Nanobody replacements against a Planctomycetota gamma-glutamylcyclotransferase

Target, the enzyme or possibly one domain of it: MKPLLAVYGLLRRGERLSGILRESRLLETTTLPGFDLYDLGDYPAAVPGTGGITVEVYELPGDSLLALLDEAEGVHEVPPLYRRERVGEWHLYLYARPLVGSPRIPSGDWLA

Starting nanobody (VHH): EVQLVESGGGLVQAGGSLRLSCVASGITISGNLLAWYRQPPGNERDWVATIIGDSTFYADSVKGRFTVSRDNAKNTLYLQMNSLEPEDTATYYCWDKRYFIWGQGTLVTVSS

Predicted structure:
Amino acid sequence: MKPLLAVYGLLRRGERLSGILRESRLLETTTLPGFDLYDLGDYPAAVPGTGGITVEVYELPGDSLLALLDEAEGVHEVPPLYRRERVGEWHLYLYARPLVGSPRIPSGDWLA
Amino acid sequence: EVQLVESGGGLVQAGGSLRLSCVASGITISGNLLAWYRQPPGNERDWVATIIGDSTFYADSVKGRFTVSRDNAKNTLYLQMNSLEPEDTATYYCWDKRYFIWGQGTLVTVSS
């Protein structure tokens, strides 16, 4: 089964890291409830919460790409920059550091 | 303190080659997501190539002609550009995701 990844920030279409997903298949764009989105200036942070975030869901070609994305998202840093979680069948990168003074994005949509 | 400096740009005839360098100081680039972007005259900055560890990703317009690489011992990112076309004329920038910094850019002009 190919892994599914929900992306909400720099990996979204037209964003700075979207080229990493060029061989992945976009399945849908939708709102994922239970998360809040914050503006870190250069990139967003999603954390558990009461709102919703706009995600693009991609089917990745395999687990090797997911491992590369873990490196790119600082999953193995101490402390991690992001942690990768499962939400249903979807992988999702959640921000793992403190949100010191960062403003909330009320729409939950990095591109809006 | 933290700095990326591009070099190697210049004037080249169509079909020629150039190698760009991006030297990092104040940071170590090993393991980082590093990328090349280019800004054609009067246009927005476009993605060219990304390297994560030893894995590389390319825009369709440069695939097969450009090669991104990294020399961790010299703390340097490279872009080997072959079979250059006039459409490759742009200022080329390197970018480091971990520190969210850009270099100053190096101009490449490809004449017909």

The nanobody sits on a mostly helical patch of the target, where L17, I20, L65, L68 and A72 form a nonpolar surface. Around it lie loops bearing the target's L10, D42 and Y43 and the charged R16, R22, E73 and E77. All three CDRs make contact, as do the binder's framework residues Y37, W47, D60 and W102. Numbering runs sequentially along each chain and follows no antibody scheme.

All structures and outcomes here are computed, and statements about binding describe predicted interface quality with no experiment behind them. Each variant is made from the current lead, the best design up to that point, and compared with it. The starting nanobody is the first lead.

F100L changes a CDR3 phenylalanine that rests against the target's L10, D42 and Y43. With F100L installed, the nanobody is predicted to be an inferior binder, and the starting design remains the lead. The variant has no reliably modelled position on the target, so its contacts cannot be read. Leucine is still hydrophobic, but it probably cannot cover these loop residues as a broad, flat ring does.

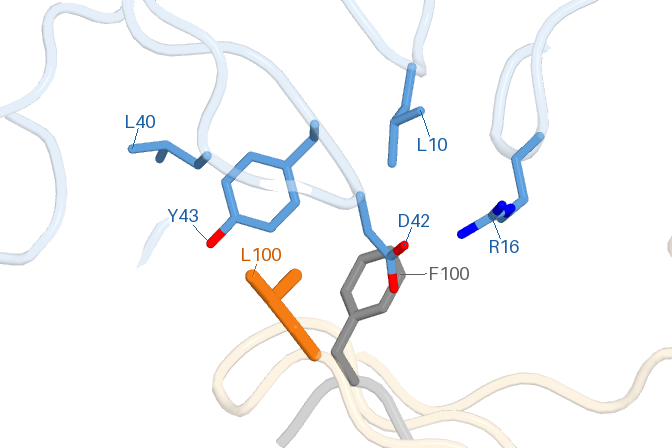
F100L beside the target's L10, R16, D42 and Y43, with the old side chain in gray, the new one in orange and target residues in blue. Dashes in these pictures mark polar contacts in a single prediction; a bond that most other predictions lack is treated as absent in the text.

K97N replaces a CDR3 lysine that lies against the target's L17, hydrogen-bonds to the backbone of A72 and forms a salt bridge with E73. The modelled complex of the K97N variant is about as tight as that of the current lead, and the replacement is not carried forward. Asparagine keeps the L17 contact and the backbone hydrogen bond but gives up the salt bridge. This suggests that the charge pair adds little, as is common where water competes for both partners.

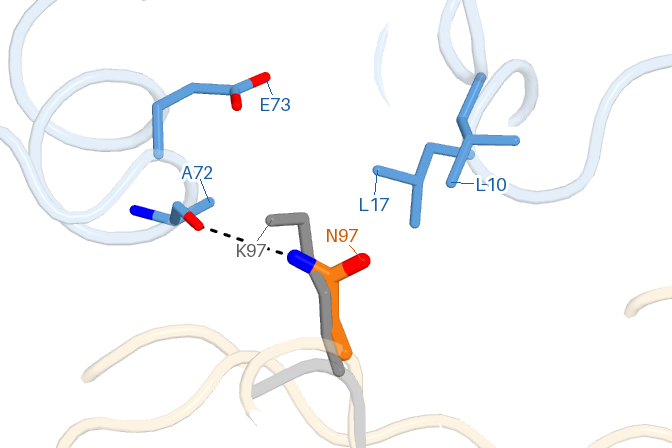
K97N with the target's L10, L17, A72 and E73.

S55W alters a small CDR2 residue in contact with the target's L68. Judged against the current lead, the variant's predicted hold on the target is looser, and serine stays. No dependable bound arrangement emerges. Tryptophan offers much more nonpolar surface, but a plausible reading is that there is too little room for it between this turn and the target helix.

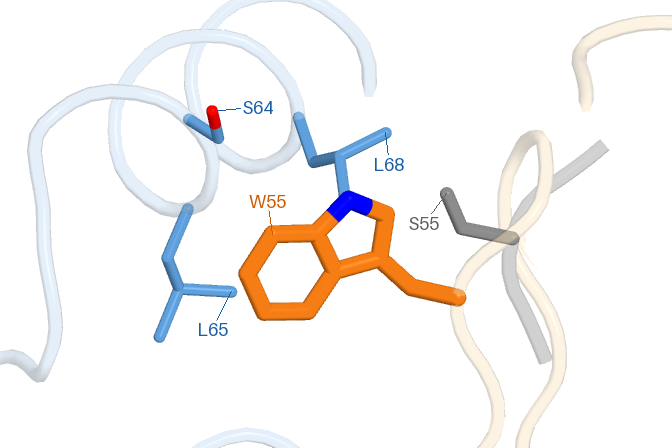
S55W near the target's S64, L65 and L68.

K97Y returns to the lysine that touches the target's L17, A72 and E73. The K97Y variant is expected to bind more avidly than the current lead, and it becomes the new lead. Tyrosine packs against the target's L10, L17, A72 and E73 and hydrogen-bonds to E73. The ring probably covers the nearby leucines better than a flexible lysine chain, while the hydroxyl still gives the glutamate a polar partner. The binder's neighbouring R98 also gains contact with the target's L81, although it now sits close to the like charge of the target's R97.

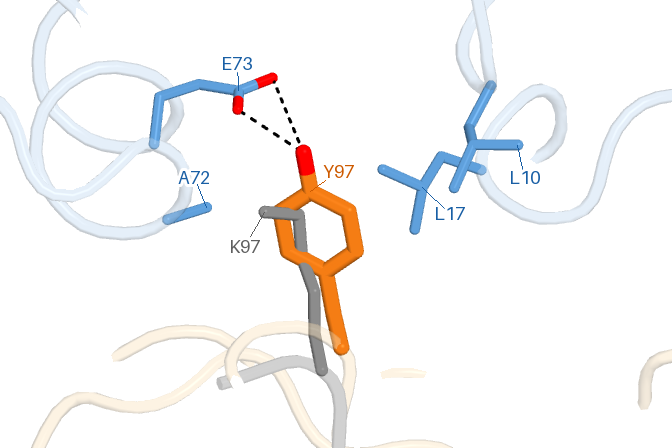
K97Y among the target's L10, L17, A72 and E73.

F57I replaces the CDR2 phenylalanine that lies on the target's I20 and L65. Predicted affinity is greatly diminished relative to the current lead, so F57I is dropped. The model does not settle on a trustworthy pose. Isoleucine is shorter and branches close to the backbone, so it may be unable to span these two helical residues. Hydrophobic character alone appears insufficient here.

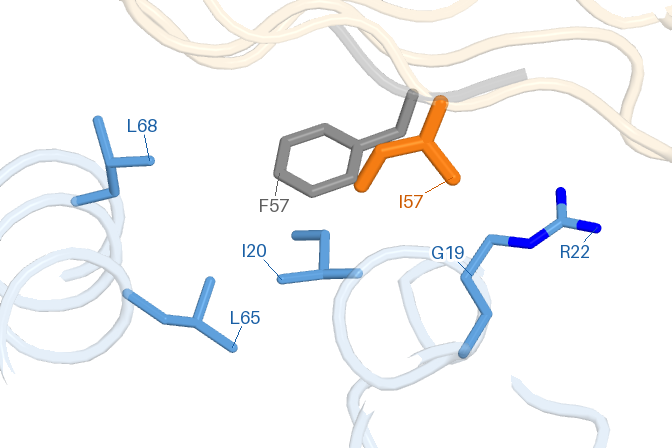
F57I with the target's G19, I20, R22, L65 and L68.

Consider I52L, at a CDR2 isoleucine that touches the target's I20 and L68 in the current lead. Computed affinity is lowered, and isoleucine is kept. Leucine contacts L68 and A72 but no longer I20, and the binder's S55 loses its contact with L68. The two side chains are isomers, so the likely cause is shape: moving the branch point shifts the packing away from I20 and may nudge the rest of the loop.

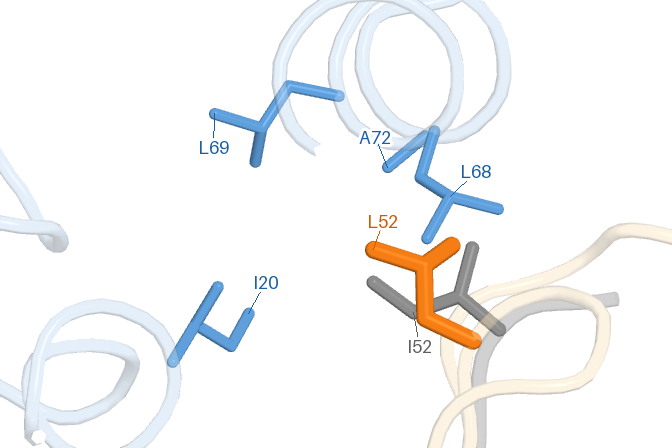
I52L with the target's I20, L68, L69 and A72.

Y97Q exchanges the tyrosine that packs on the target's L10, L17, A72 and E73 and hydrogen-bonds to E73. With glutamine installed, the nanobody is predicted to be a poorer binder than the current lead, which keeps Y97. Glutamine retains only the L17 contact, and the binder's R98 comes away from the target's L81. Lysine, asparagine and glutamine can all form hydrogen bonds, so tyrosine's advantage probably depends on having a ring as well as a polar tip.

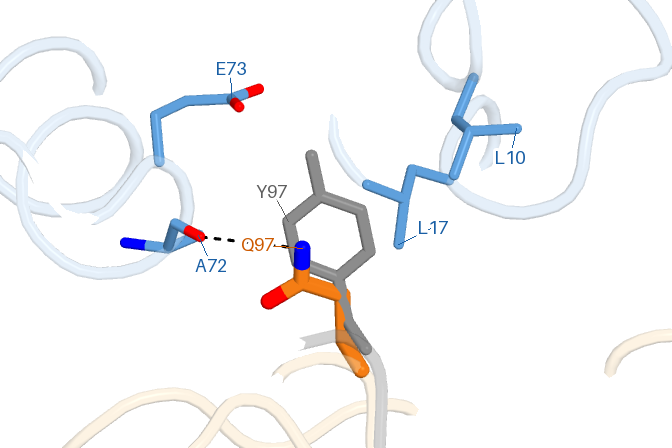
Y97Q with the target's L10, L17, A72 and E73.

L33Q changes a CDR1 leucine seated among the target's L17, I20 and A72. The complex with the L33Q variant is predicted to be far less tight than that with the current lead, and the replacement is set aside. The variant cannot be placed on the target with any certainty. Glutamine is of broadly similar size, but its amide would face nonpolar side chains, likely giving up its water without finding hydrogen-bond partners in return.

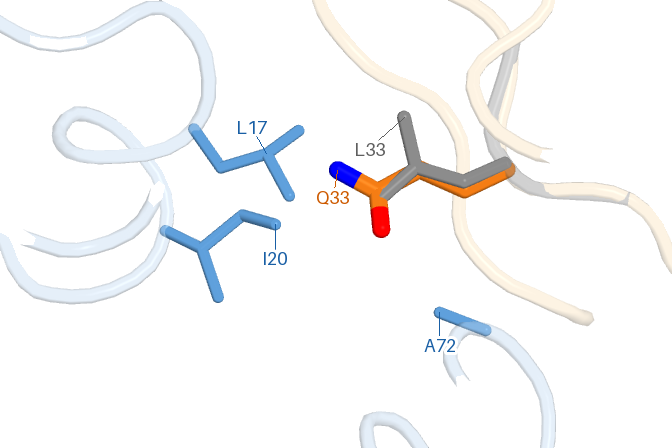
L33Q, laid onto the earlier design's pose, with the target's L17, I20 and A72.

F57Y adds a hydroxyl to the binder ring that rests on the target's I20 and L65. Judged against the current lead, the variant's computed grip is much looser, and F57 stays. Again there is no reliable pose to inspect. The hydroxyl may crowd the target or be stranded against nonpolar residues. Taken with F57I, this points to a position that needs both the shape of the ring and a nonpolar tip.

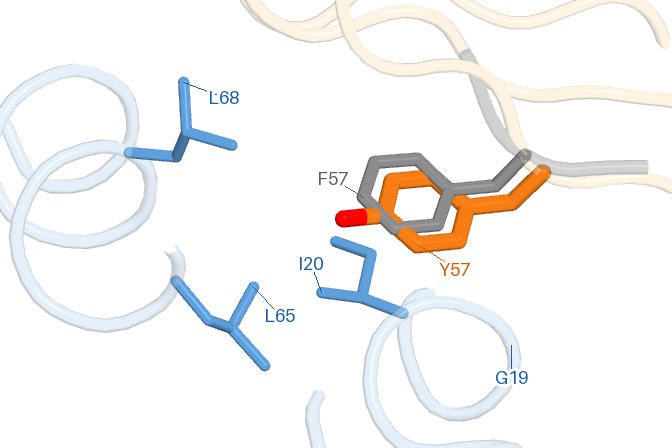
F57Y with the target's G19, I20, L65 and L68.

G53L puts a side chain on a CDR2 glycine that has no consistent contact with the target. The G53L variant should, by prediction, bind more avidly than the current lead, and it takes over as lead, carrying K97Y with it. Leucine packs against the target's L68 and E71. It appears to fill unused space along the helix, meeting another leucine and probably the hydrocarbon part of the glutamate.

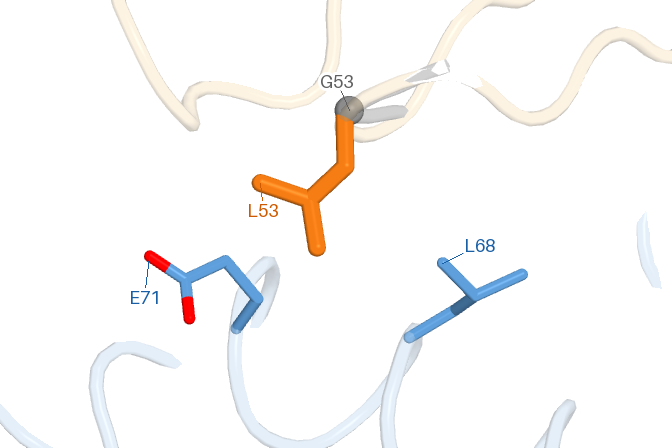
G53L next to the target's L68 and E71.

S55G removes the serine side chain that touches the target's L68. Predicted affinity is improved over the current lead, and S55G joins K97Y+G53L in the new lead. Glycine only grazes L68, and the binder's Y97 loses its contact with the target's A72, so the contacts do not explain the gain. Glycine may ease the CDR2 turn or leave room for neighbouring side chains. Either would be consistent with the poorer result for bulky tryptophan.

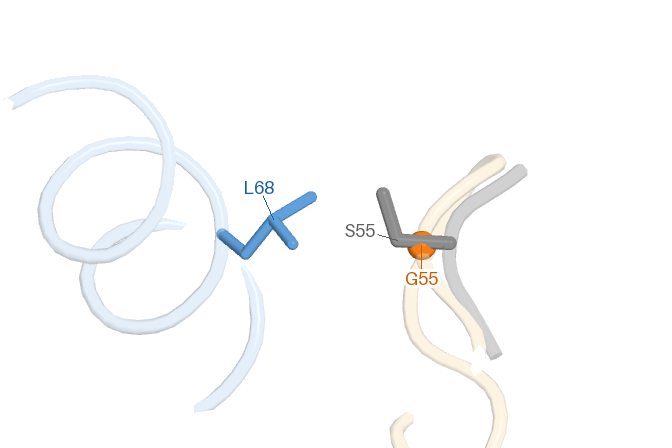
S55G beside the target's L68.

Consider L53S, which replaces the leucine lying on the target's L68 and E71. Relative to the current lead, modelled affinity is lowered, and leucine is retained. Serine hardly reaches L68, and the binder's framework Y37 also stops packing against the target's R16. Like the original glycine, serine seems too small to cover this stretch of helix.

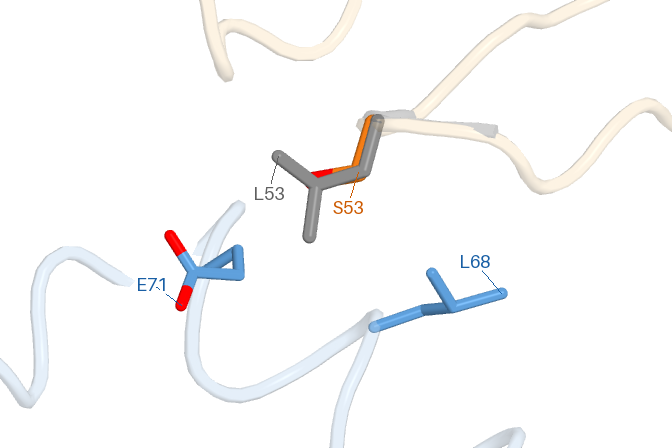
L53S with the target's L68 and E71.

I29F changes a CDR1 isoleucine that makes no lasting contact with the target. With I29F installed, the nanobody is predicted to be a roughly equivalent binder, and the lead is unchanged. Phenylalanine does not engage the target either. The position lies outside the interface, which is probably why a larger hydrophobic side chain makes little difference.

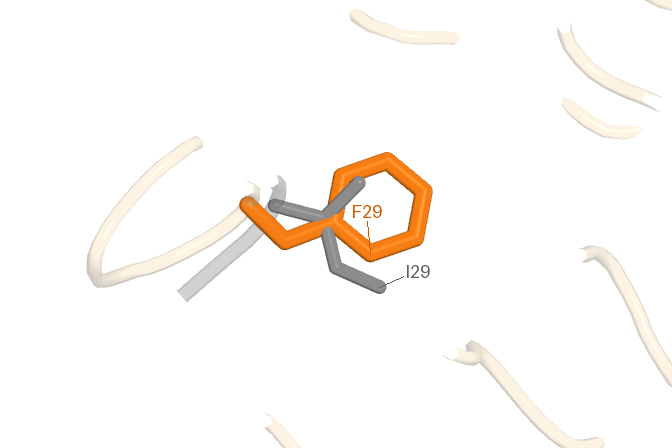
I29F, with no target residue close enough to be drawn.

G31H replaces a CDR1 glycine that only brushes the target's E71. The modelled complex of the G31H variant is about as tight as that of the current lead, and the replacement is not adopted. Histidine does form a hydrogen bond to E71. At the rim of the interface, that bond may only compensate for the water it displaces and the backbone freedom lost with glycine.

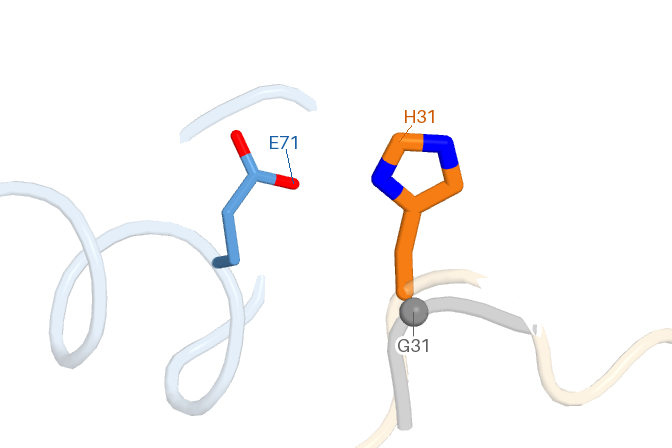
G31H with the target's E71.

L53Y puts an aromatic ring in place of the leucine that contacts the target's L68 and E71. Judged against the current lead, the predicted hold on the target is far looser, so L53 stays. Despite its size, tyrosine makes only marginal contact with L68 and loses the packing on E71. The long, rigid side chain probably cannot tuck against the helix. With glycine and serine also below leucine, this position seems to suit a nonpolar residue of medium size.

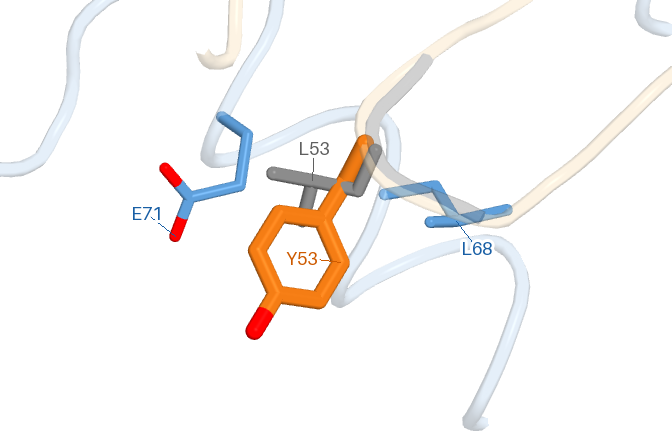
L53Y with the target's L68 and E71.

F100A trims the CDR3 ring that, in the current lead, lies against the target's L10, R16 and D42. The F100A variant is expected to bind less avidly than the lead, and phenylalanine is kept. Alanine touches only D42. The binder's Y97 picks up contact with the target's Y43, but this apparently does not make up for the lost packing on L10 and R16. Together with F100L, the result suggests that this spot needs the full ring.

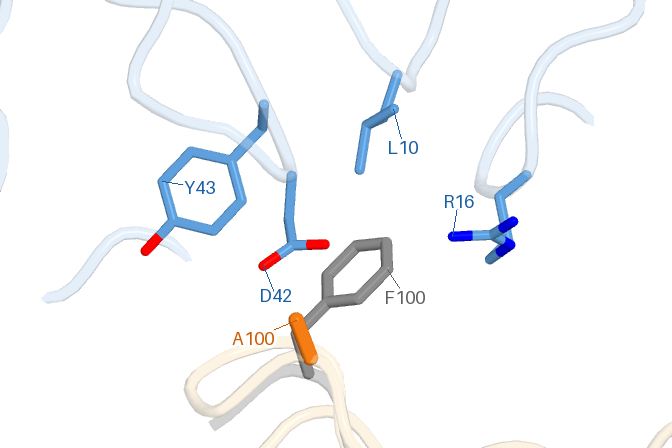
F100A with the target's L10, R16, D42 and Y43.

The best design overall is K97Y+G53L+S55G, which is predicted to bind far better than the starting nanobody and has a confidently modelled interface.

Final nanobody: EVQLVESGGGLVQAGGSLRLSCVASGITISGNLLAWYRQPPGNERDWVATIILDGTFYADSVKGRFTVSRDNAKNTLYLQMNSLEPEDTATYYCWDYRYFIWGQGTLVTVSS

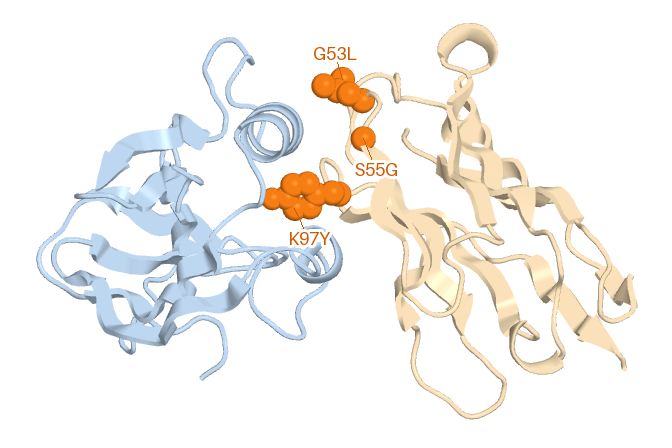
The whole final complex, with the target in pale blue, the binder in pale orange and the side chains that differ from the start as orange spheres.

The predictions favor a binder that covers the target's nonpolar helical surface with closely fitting side chains. On the binder, that means leucine at 33 against the target's L17 and A72, and phenylalanine at 57 across I20, L65 and L68. In the same CDR2 loop, they favor isoleucine at 52, leucine at 53 against the target's L68 and E71, and glycine at 55. In CDR3 they favor aromatic rings: tyrosine at 97, which packs on the target's L10 and L17 and hydrogen-bonds to E73, and phenylalanine at 100 against L10, R16 and D42.

The final model also has the binder's Y37, W95 and W102 around the target's R16, W47 on G19 and R22, and T50 on I20. Salt bridges join the binder's D60, K63 and R98 to the target's R22, E23 and E77, respectively. No variant changes these binder residues, so their individual importance is unknown.

The predictions argue against polar groups at binder positions 33 and 57, smaller aliphatic substitutes for F57 or F100, and bulky rings at 53 or 55. Even a swap between isomers is unfavorable at 52. A larger side chain away from the interface at 29, or an added hydrogen bond at its rim at 31, brings no clear predicted gain.